Tuning a minibinder against a bacterial Ig domain protein

The target was a bacterial Ig domain-containing protein from Bacillaceae. The binding site lay near the end of its chain, on a patch of strands and loops where tyrosines sat among positively charged lysines and arginines.

Target sequence: MEDKTAPTAPTVNPFGDNQLTITGKAEAGAKVTIKRGKTVLGTGTTSSKGTYSVRIKSKQKAGTVLTAYATDKAGNTSAGKSIKVEDKTAPTAPTVNPFGDNQTTITGKAEAGAKVTIKRGKTVLGTGTTSSKGTYSVRIKSKQKAGTVLTAYATDKAGNTSAGKSFKVTDKTAPGVPTAGKVTYKSTKVSGKAEKYATVYIYNGSHYVGKATASSKGAYTVHMKKQKRGSTLKIYAKDKAGNKSKYRYVRVK

The starting design was a helical minibinder of 67 residues: GADDALLDLLSELQGAPPEQRRQLIAQFIDQNPGALPAFERLMRQMPGDPELRRYFDLFREIWRARQ

Computed backbone of the complex, before any changes:
Amino acid sequence: MEDKTAPTAPTVNPFGDNQLTITGKAEAGAKVTIKRGKTVLGTGTTSSKGTYSVRIKSKQKAGTVLTAYATDKAGNTSAGKSIKVEDKTAPTAPTVNPFGDNQTTITGKAEAGAKVTIKRGKTVLGTGTTSSKGTYSVRIKSKQKAGTVLTAYATDKAGNTSAGKSFKVTDKTAPGVPTAGKVTYKSTKVSGKAEKYATVYIYNGSHYVGKATASSKGAYTVHMKKQKRGSTLKIYAKDKAGNKSKYRYVRVK
Amino acid sequence: GADDALLDLLSELQGAPPEQRRQLIAQFIDQNPGALPAFERLMRQMPGDPELRRYFDLFREIWRARQ
């Protein structure tokens, strides 16, 4: 059947600067032509269900105006339907500086002006805006346990969100100061309590004396050579992550 | 003796908030007038201990102010 009436203008779904396929609705069987000004970027035929999919040769810059036309079998061409190419290019994922279980501020680099979001799973822990120099600082409400995996995202002003940057919270919490029993010039050991599984080190001045690992109950015993009366021992613990306690000073009596 | 009392002070300082340390040292000095030589002996035994040196410098400052 020959149709002398032009088809209605096509609809055009939102289309971004990262895409090559333009979609929408038009009269079934109509040829859809996508133009930039006078330049034809691509054509496609509208399905029996009234949908079309036009592949174009190259991506278009955000802000570019594209116009869709529908032409029926009789050669009648619709009015144009114009759209503006959207900014759909996501920023690169943020970098994340080392972050420990004793901290509440996450820092790193991201696209200037982007909003950085820190998540634990689906839970947002905090957000911050990246400076003009590309640095960000996101404060979160509470410390996170060592070993927890967090993810950082950057979202630009157009609403495009980067891939996630996963990072693990490191163990930065130092063990407590070990206790120590009395030490005399006759002593060949030092016993006490420390954080369980931490290694207790003993020095006399700058001289290494000995070490031992605290048990599951926090008990330790360092075996050592006798030390001179009046000298001062320096005792500290180091956990598996390498965090070092403050010192306990014990005089040899 | 002053040497033993000093080690107790150091343990107390490590556990105390920084704003309390000056008063703890001042009280200790008032109770132990011979304590500076003891601390000097300790410093000679412990070369290269930056935390201990910070306490010693603060102790010496307060001690001299009370002479």
């Amino acid at each position: 059947m020959e149709d002398k009436t032009a088809p209605t203008a096509p609809t055009v779904n939102p289309f971004g600067d990262n895409q090559l396929t333009i979609t929408g609705k038009a009269e079934a069987g109509a040829k859809v032509t996508i133009k930039r000004g006078k330049t034809v970027l691509g054509t496609g035929t509208t399905s029996s269900k009234g949908t079309y999919s036009v592949r174009i040769k190259s991506k278009q810059k955000a802000g570019t105006v594209l116009t869709a036309y529908a032409t029926d079998k009789a050669g009648n061409t619709s009015a144009g339907k114009s759209i503006k190419v959207e900014d759909k290019t996501a920023p690169t994922a943020p970098t994340v500086n080392p972050f420990g279980d004793n901290q509440t501020t996450i820092t790193g680099k991201a696209e200037a002006g982007a909003k950085v979001t820190i998540k634990r799973g689906k839970t947002v822990l905090g957000t911050g805006t990246t400076s003009s120099k590309g640095t960000y600082s996101v404060r979160i409400k509470s410390k996170q346990k060592a070993g927890t995996v967090l993810t950082a995202y950057a979202t630009d002003k157009a609403g495009n969100t980067s891939a996630g940057k996963s990072f693990k919270v490191t163990d930065k919490t130092a063990p407590g100061v070990p206790t120590a029993g009395k030490v005399t010039y006759k002593s060949t050991k030092v016993s006490g309590k420390a954080e369980k599984y931490a290694t207790v080190y003993i020095y006399n001045g700058s001289h290494y004396v000995g070490k031992a690992t605290a048990s599951s109950k926090g008990a330790y015993t360092v075996h050592m050579k006798k030390q001179k009366r009046g000298s001062t021992l320096k005792i500290y613990a180091k956990d598996k992550a390498g965090n070092k306690s403050k010192y306990r000073y014990v005089r040899v009596k | 003796g002053a040497d033993d009392a000093l080690l107790d002070l150091l343990s107390e300082l490590q556990g105390a908030p920084p704003e309390q340390r000056r008063q703890l040292i001042a009280q200790f000095i008032d109770q132990n007038p011979g304590a500076l030589p003891a601390f000097e002996r300790l410093m000679r035994q412990m070369p290269g201990d930056p935390e201990l040196r910070r306490y010693f410098d603060l102790f010496r400052e307060i001690w001299r102010a009370r002479q």

All structures and outcomes here were computed rather than measured, with effects on binding estimated from models of the interface.

In the starting model, the binder's first helix ran along the target from K246 to R251. Its third helix and the following loop covered the neighboring surface around target T232 and K234, and both parts met at target Y249. A script made each mutant from the best design so far, called the incumbent.

The first mutant combined L to F at position 10 with M to S at position 46, and it came out behind in the prediction. Binder L10, in the first helix, had rested against target Y249, while the loop residue M46 had touched G205, T232, K234 and Y249. The mutant could not be placed reliably on the target. Extra bulk at one position or lost nonpolar surface at the other may have been responsible.

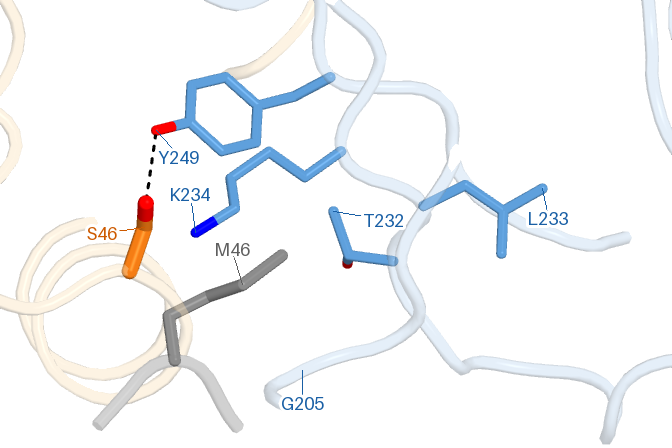
M to S at position 46 near target G205, T232, K234 and Y249, with the old side chain gray, the new one orange and target residues blue. Each close-up shows one of several predicted models, with close polar atoms joined by dashes; the discussion ignores those that don't recur across predictions.

Next came L to H at position 7 and L to M at position 10, a pair that also fell behind the incumbent. Binder L7 had lain across target Y249, V250 and R251, with L10 joining it on the tyrosine. No dependable pose emerged. A polar histidine ring may be a poor substitute for leucine here, though its effect could not be separated from the methionine's.

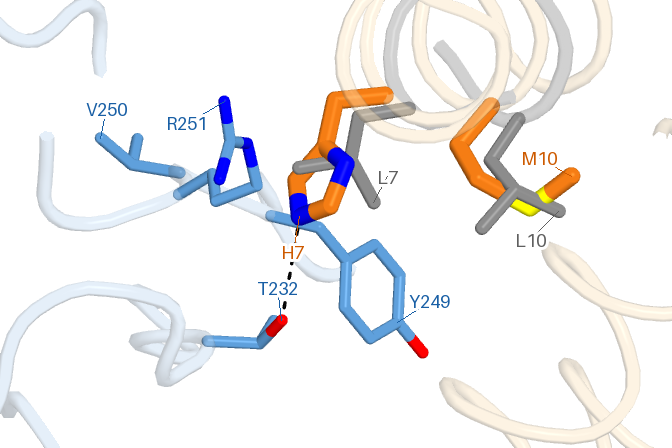
L to H at position 7 and L to M at position 10, beside target Y249, V250 and R251.

Changing D to P at position 4 put the design far behind in the prediction. This first-helix aspartate had formed a salt bridge with target R251, and without it the binding arrangement was uncertain. Proline removes the negative charge and can also distort a helix, so either effect could have mattered.

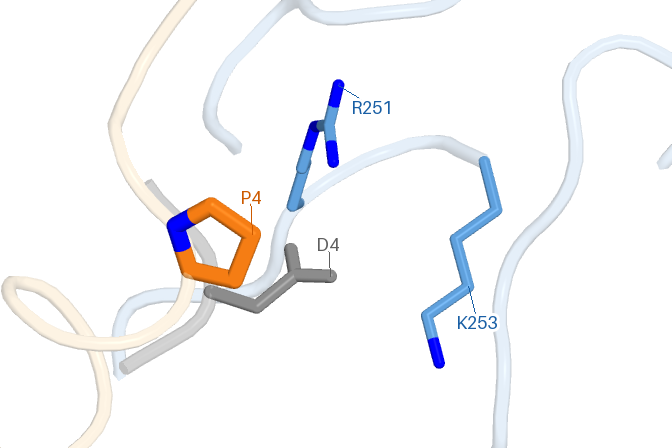
D to P at position 4, with target R251 and K253.

A mutant carrying F to V at position 28 and M to F at position 46 came out about level with the incumbent and was not kept. Position 28, in the second helix, had no consistent contact with the target in either form. Binder F46 touched the same target residues as the methionine had, suggesting that the spot could accommodate a ring. Nearby, binder Q45 lost its hydrogen bond to the backbone of target G230.

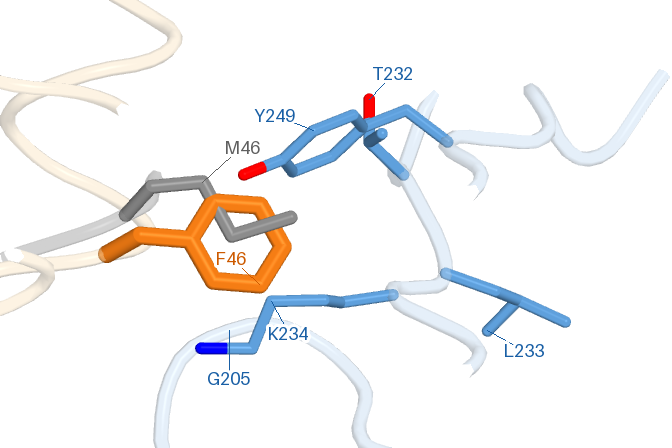
M to F at position 46, among target G205, T232, K234 and Y249.

With D to V at position 49 and E to M at position 51, the design finished far behind. In the binder's loop, D49 had made a salt bridge to target K234 and a hydrogen bond to Y249, while E51, in the fourth helix, had only grazed K246. The mutant had no trustworthy pose. Replacing two acids with nonpolar side chains probably made a poorer match for this positively charged surface.

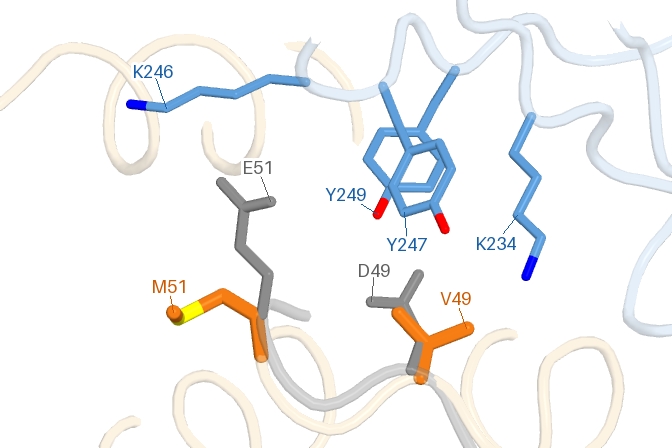
D to V at position 49 and E to M at position 51, with target K234, K246, Y247 and Y249.

The single mutation D to W at position 4 came out far behind in the prediction. Tryptophan could not replace the salt bridge to target R251, and the model gave no clear placement. Since two very different substitutes had now fared badly here, the simplest inference was that the aspartate itself mattered, probably through its charge.

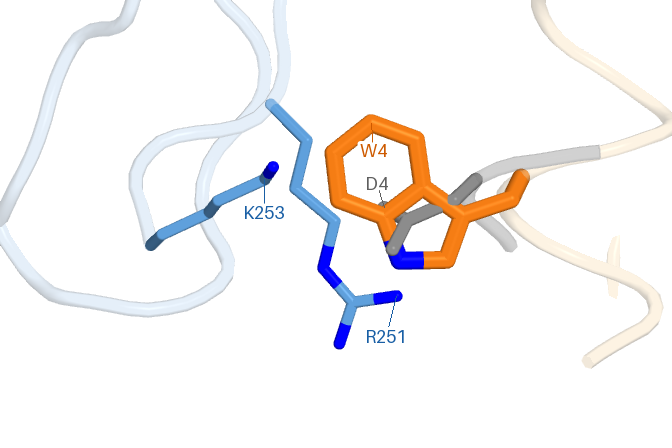
D to W at position 4, near target R251 and K253.

Pairing Q to F at position 14 with E to A at position 51 left the mutant far behind the incumbent. Binder Q14, in the first helix, had leaned on target K246 and hydrogen bonded to the backbone of Y247. A phenylalanine side chain cannot make that bond, and alanine removed a negative charge near K246. Both were plausible costs, but the pose was too uncertain to show any new contacts.

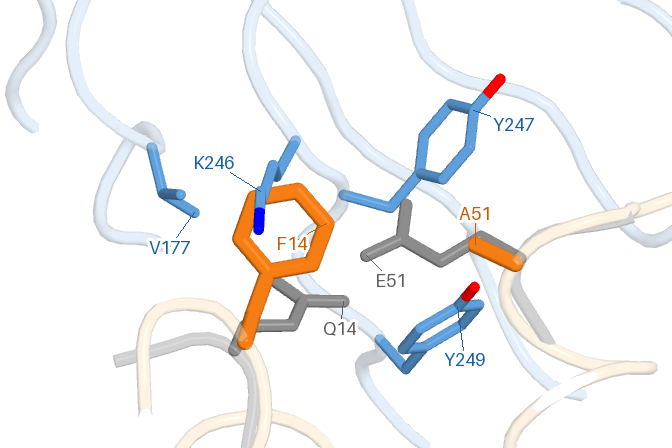
Q to F at position 14 and E to A at position 51, laid onto the earlier design's pose beside target V177, K246, Y247 and Y249.

The mutation R to Q at position 21 came out ahead in the prediction. In the binder's second helix, R21 had held a positive charge close to target K246, which was also positive. The neutral glutamine made no lasting contact with the target, so the gain most likely came from relieving repulsion. This mutant became the incumbent, and Q21 was carried forward.

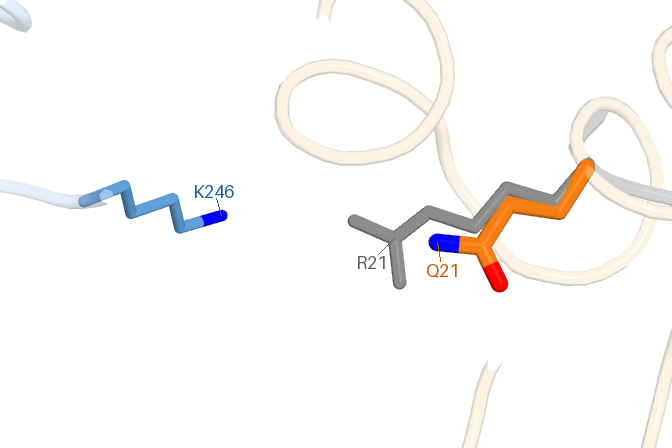
R to Q at position 21, with target K246.

On that background, L to F at position 7 and E to K at position 51 landed far behind. Binder L7 had covered target Y249 through R251, and E51 had brushed K246 and Y247. No reliable pose was found for the mutant. The larger ring may have crowded the target's strand, and the lysine may have put a repelling charge near K246 again.

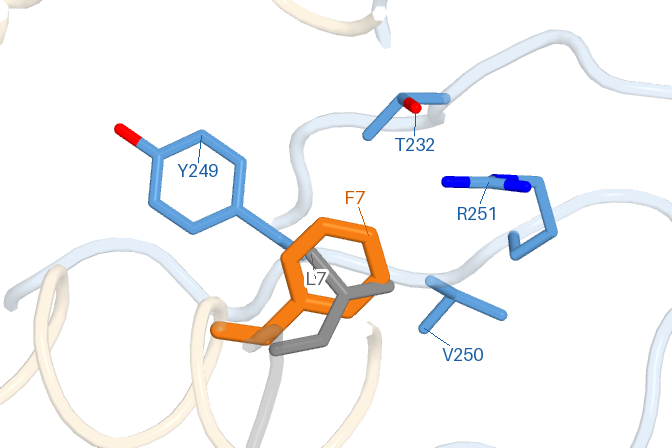
L to F at position 7, alongside target Y249, V250 and R251.

Another mutant joined L to A at position 10 with Q to R at position 45, and the prediction placed it far behind. Binder L10 had touched target Y249, while Q45, in the third helix, had hydrogen bonded to T232 and the backbone of G230. The new contacts could not be established. Alanine offers the tyrosine little surface and arginine adds positive charge to a basic site, so either might have hurt.

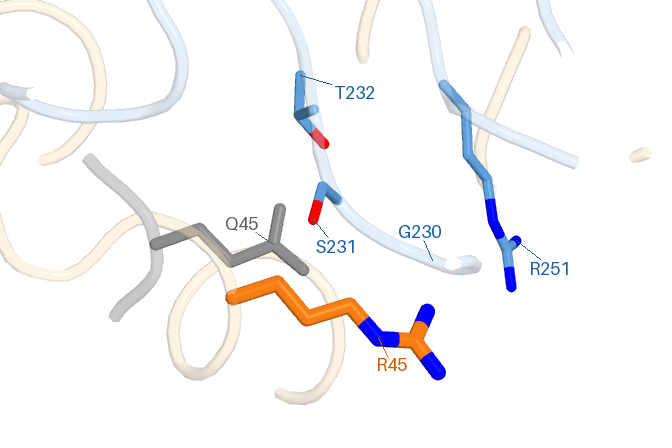
Q to R at position 45, with target G230, S231, T232 and R251.

The combination of L to V at position 7 and S to N at position 11 came out far ahead in the prediction. The smaller valine still lay against target Y249 and R251. One helical turn along, binder S11 had scarcely reached target R248, whereas N11 rested on Y249 and hydrogen bonded to its backbone. Asparagine's amide suits the exposed backbone of a strand, making that bond an appealing explanation, although neither mutation was tested alone.

Elsewhere, binder Q45 settled against target T232 but lost its bond to G230, binder Q14 lost its bond to Y247, and binder D4 gave up a salt bridge that it had made to K253 in the incumbent. V7 and N11 joined Q21 in the new incumbent.

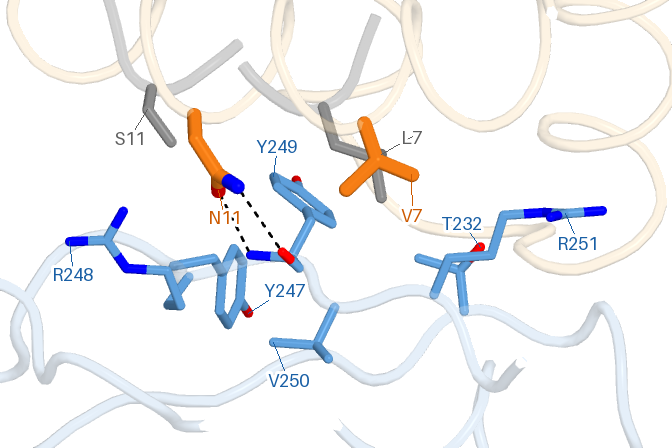
L to V at position 7 and S to N at position 11, along target Y247 through R251.

Adding E to R at position 12 and M to F at position 46 moved the design ahead. Position 12, in the first helix, had no persistent target contact before or after. Binder F46 kept the methionine's contacts with target T232 and K234 and exchanged Y249 for G205. Binder Q14 regained its backbone bond to target Y247, and both Q14 and E51 now pressed against that tyrosine.

Because F46 had earlier been part of a level result, its value may have depended on its surroundings, or R12 may have helped in a way the contacts did not reveal. Both were carried forward.

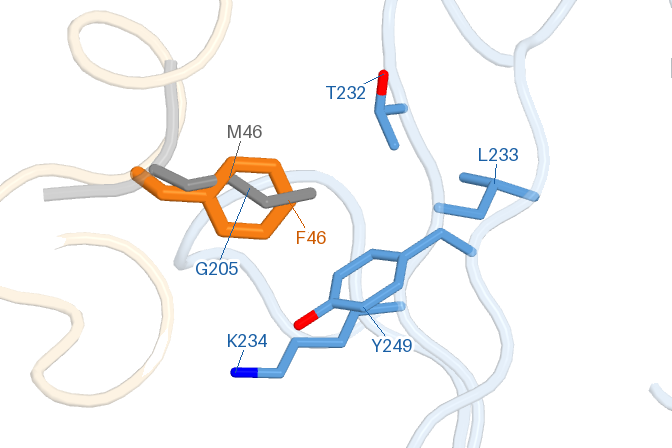
M to F at position 46, shown with target G205, T232, L233, K234 and Y249.

The mutant with G to R at position 15 and L to W at position 52 came out far behind this incumbent. Binder G15 had only skimmed target K246, but the arginine brought its positive charge close to R248. In the fourth helix, W52 kept leucine's contact with target Y249 and added a hydrogen bond. Binder E51 gained a salt bridge to K246 but left Y247, while binder F46 reached Y249 and V7 slipped off V250. Charge repulsion or the tryptophan's bulk may have outweighed the new contacts.

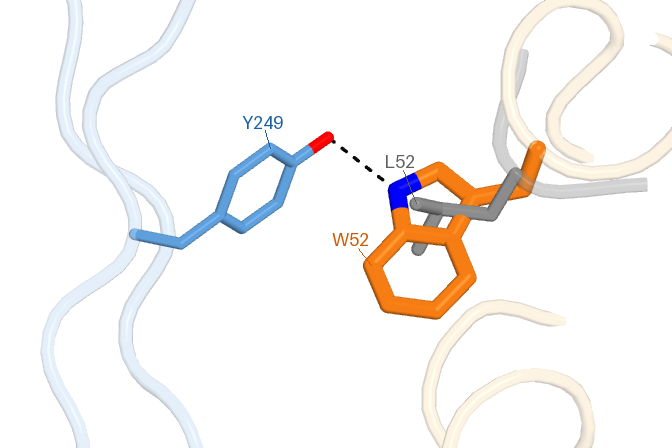
L to W at position 52, next to target Y249.

On its own, L to E at position 10 dropped the design far behind in the prediction. The leucine had lain against target Y249, and the glutamate mutant had no well-defined pose. Even on a positively charged target, an acid was apparently a poor choice where a nonpolar side chain had covered an aromatic ring.

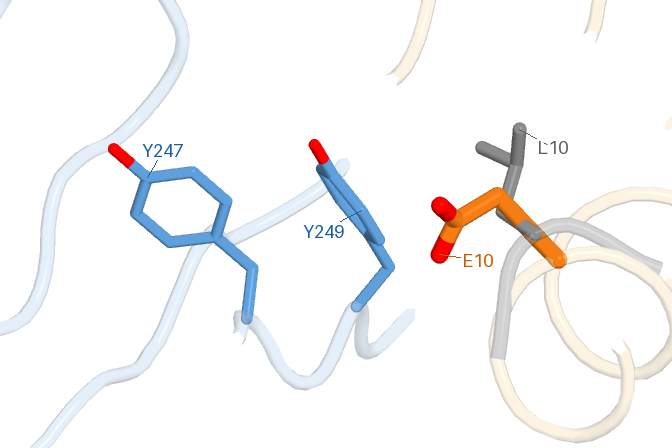
L to E at position 10, with target Y247 and Y249.

Making D to K at position 3 together with L to Q at position 42 produced a mutant that trailed far behind. Binder D3, early in the first helix, had formed a salt bridge with target R251, and lysine kept the contact without the charge pairing. In the third helix, Q42 replaced leucine's packing against target T232 with a hydrogen bond. Binder D49 gained a hydrogen bond to Y249, but binder E51 and L52 lost their packing against Y247 and Y249, respectively. The charge reversal was a likely contributor, though it was not isolated.

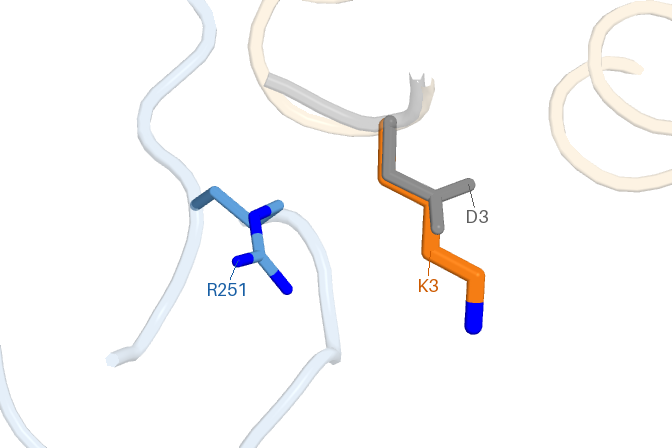
D to K at position 3, beside target R251.

The mutations Q to W at position 14 and E to W at position 51 came out far behind in the prediction. Binder W14 touched target V177 and K246 but lacked glutamine's backbone bond to Y247. Binder W51 spread over S245, K246 and Y247, giving up glutamate's charge and its hydrogen bond to Y249. Binder D49 picked up a bond to that tyrosine, while L52 lost contact with it and V7 left target V250. The large rings seemed unable to compensate for the polar interactions they displaced.

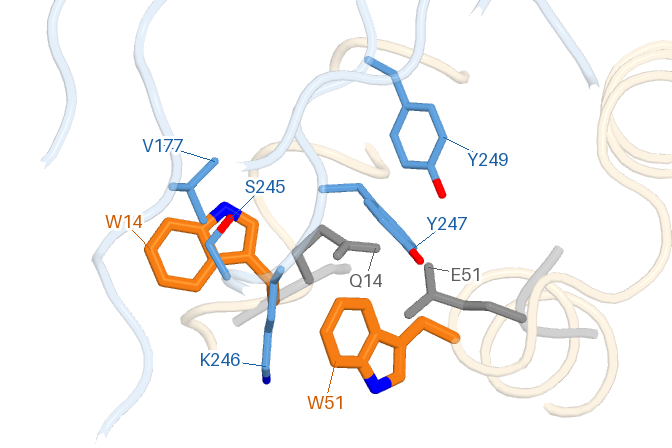
Q to W at position 14 and E to W at position 51, with target V177, S245, K246, Y247 and Y249.

The best design overall carried V7, N11, R12, Q21 and F46. It came out far ahead of the starting design in the prediction, and its interface was modelled with confidence.

Final sequence: GADDALVDLLNRLQGAPPEQQRQLIAQFIDQNPGALPAFERLMRQFPGDPELRRYFDLFREIWRARQ

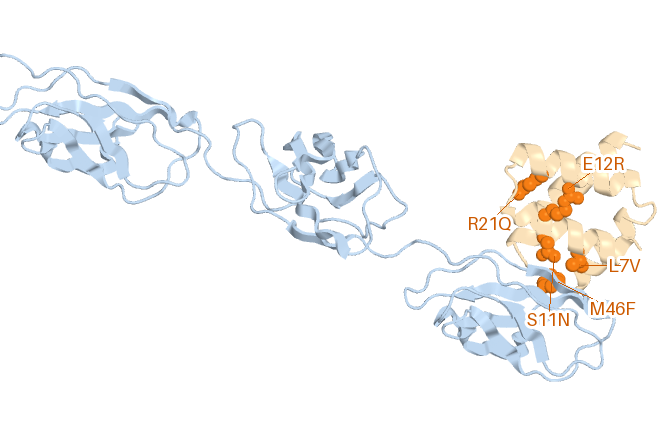
The whole final complex, with the target pale blue, the binder pale orange and the side chains that differ from the start as orange spheres.

For this target, the predictions favored a first helix that followed the stretch from K246 to R251. On the binder, that meant aspartates at positions 3 and 4 facing target R251, modest aliphatic side chains such as V7 and L10 against Y249, and amides at positions 11 and 14 bonding to the target's backbone. Binder L42, Q45 and F46 supplied nonpolar surface and hydrogen bonds around target T232. Binder D49 paired with K234, while E51 and L52 engaged the target's tyrosines.

The predictions disfavored losing the acid at position 4 or putting one at position 10, and they preferred a neutral glutamine to arginine at position 21. Paired mutations gave less direct reasons to avoid rings at positions 7, 10 and 14, to keep the acids at 3, 49 and 51, and to hold positive charges away from target K246, R248 and R251.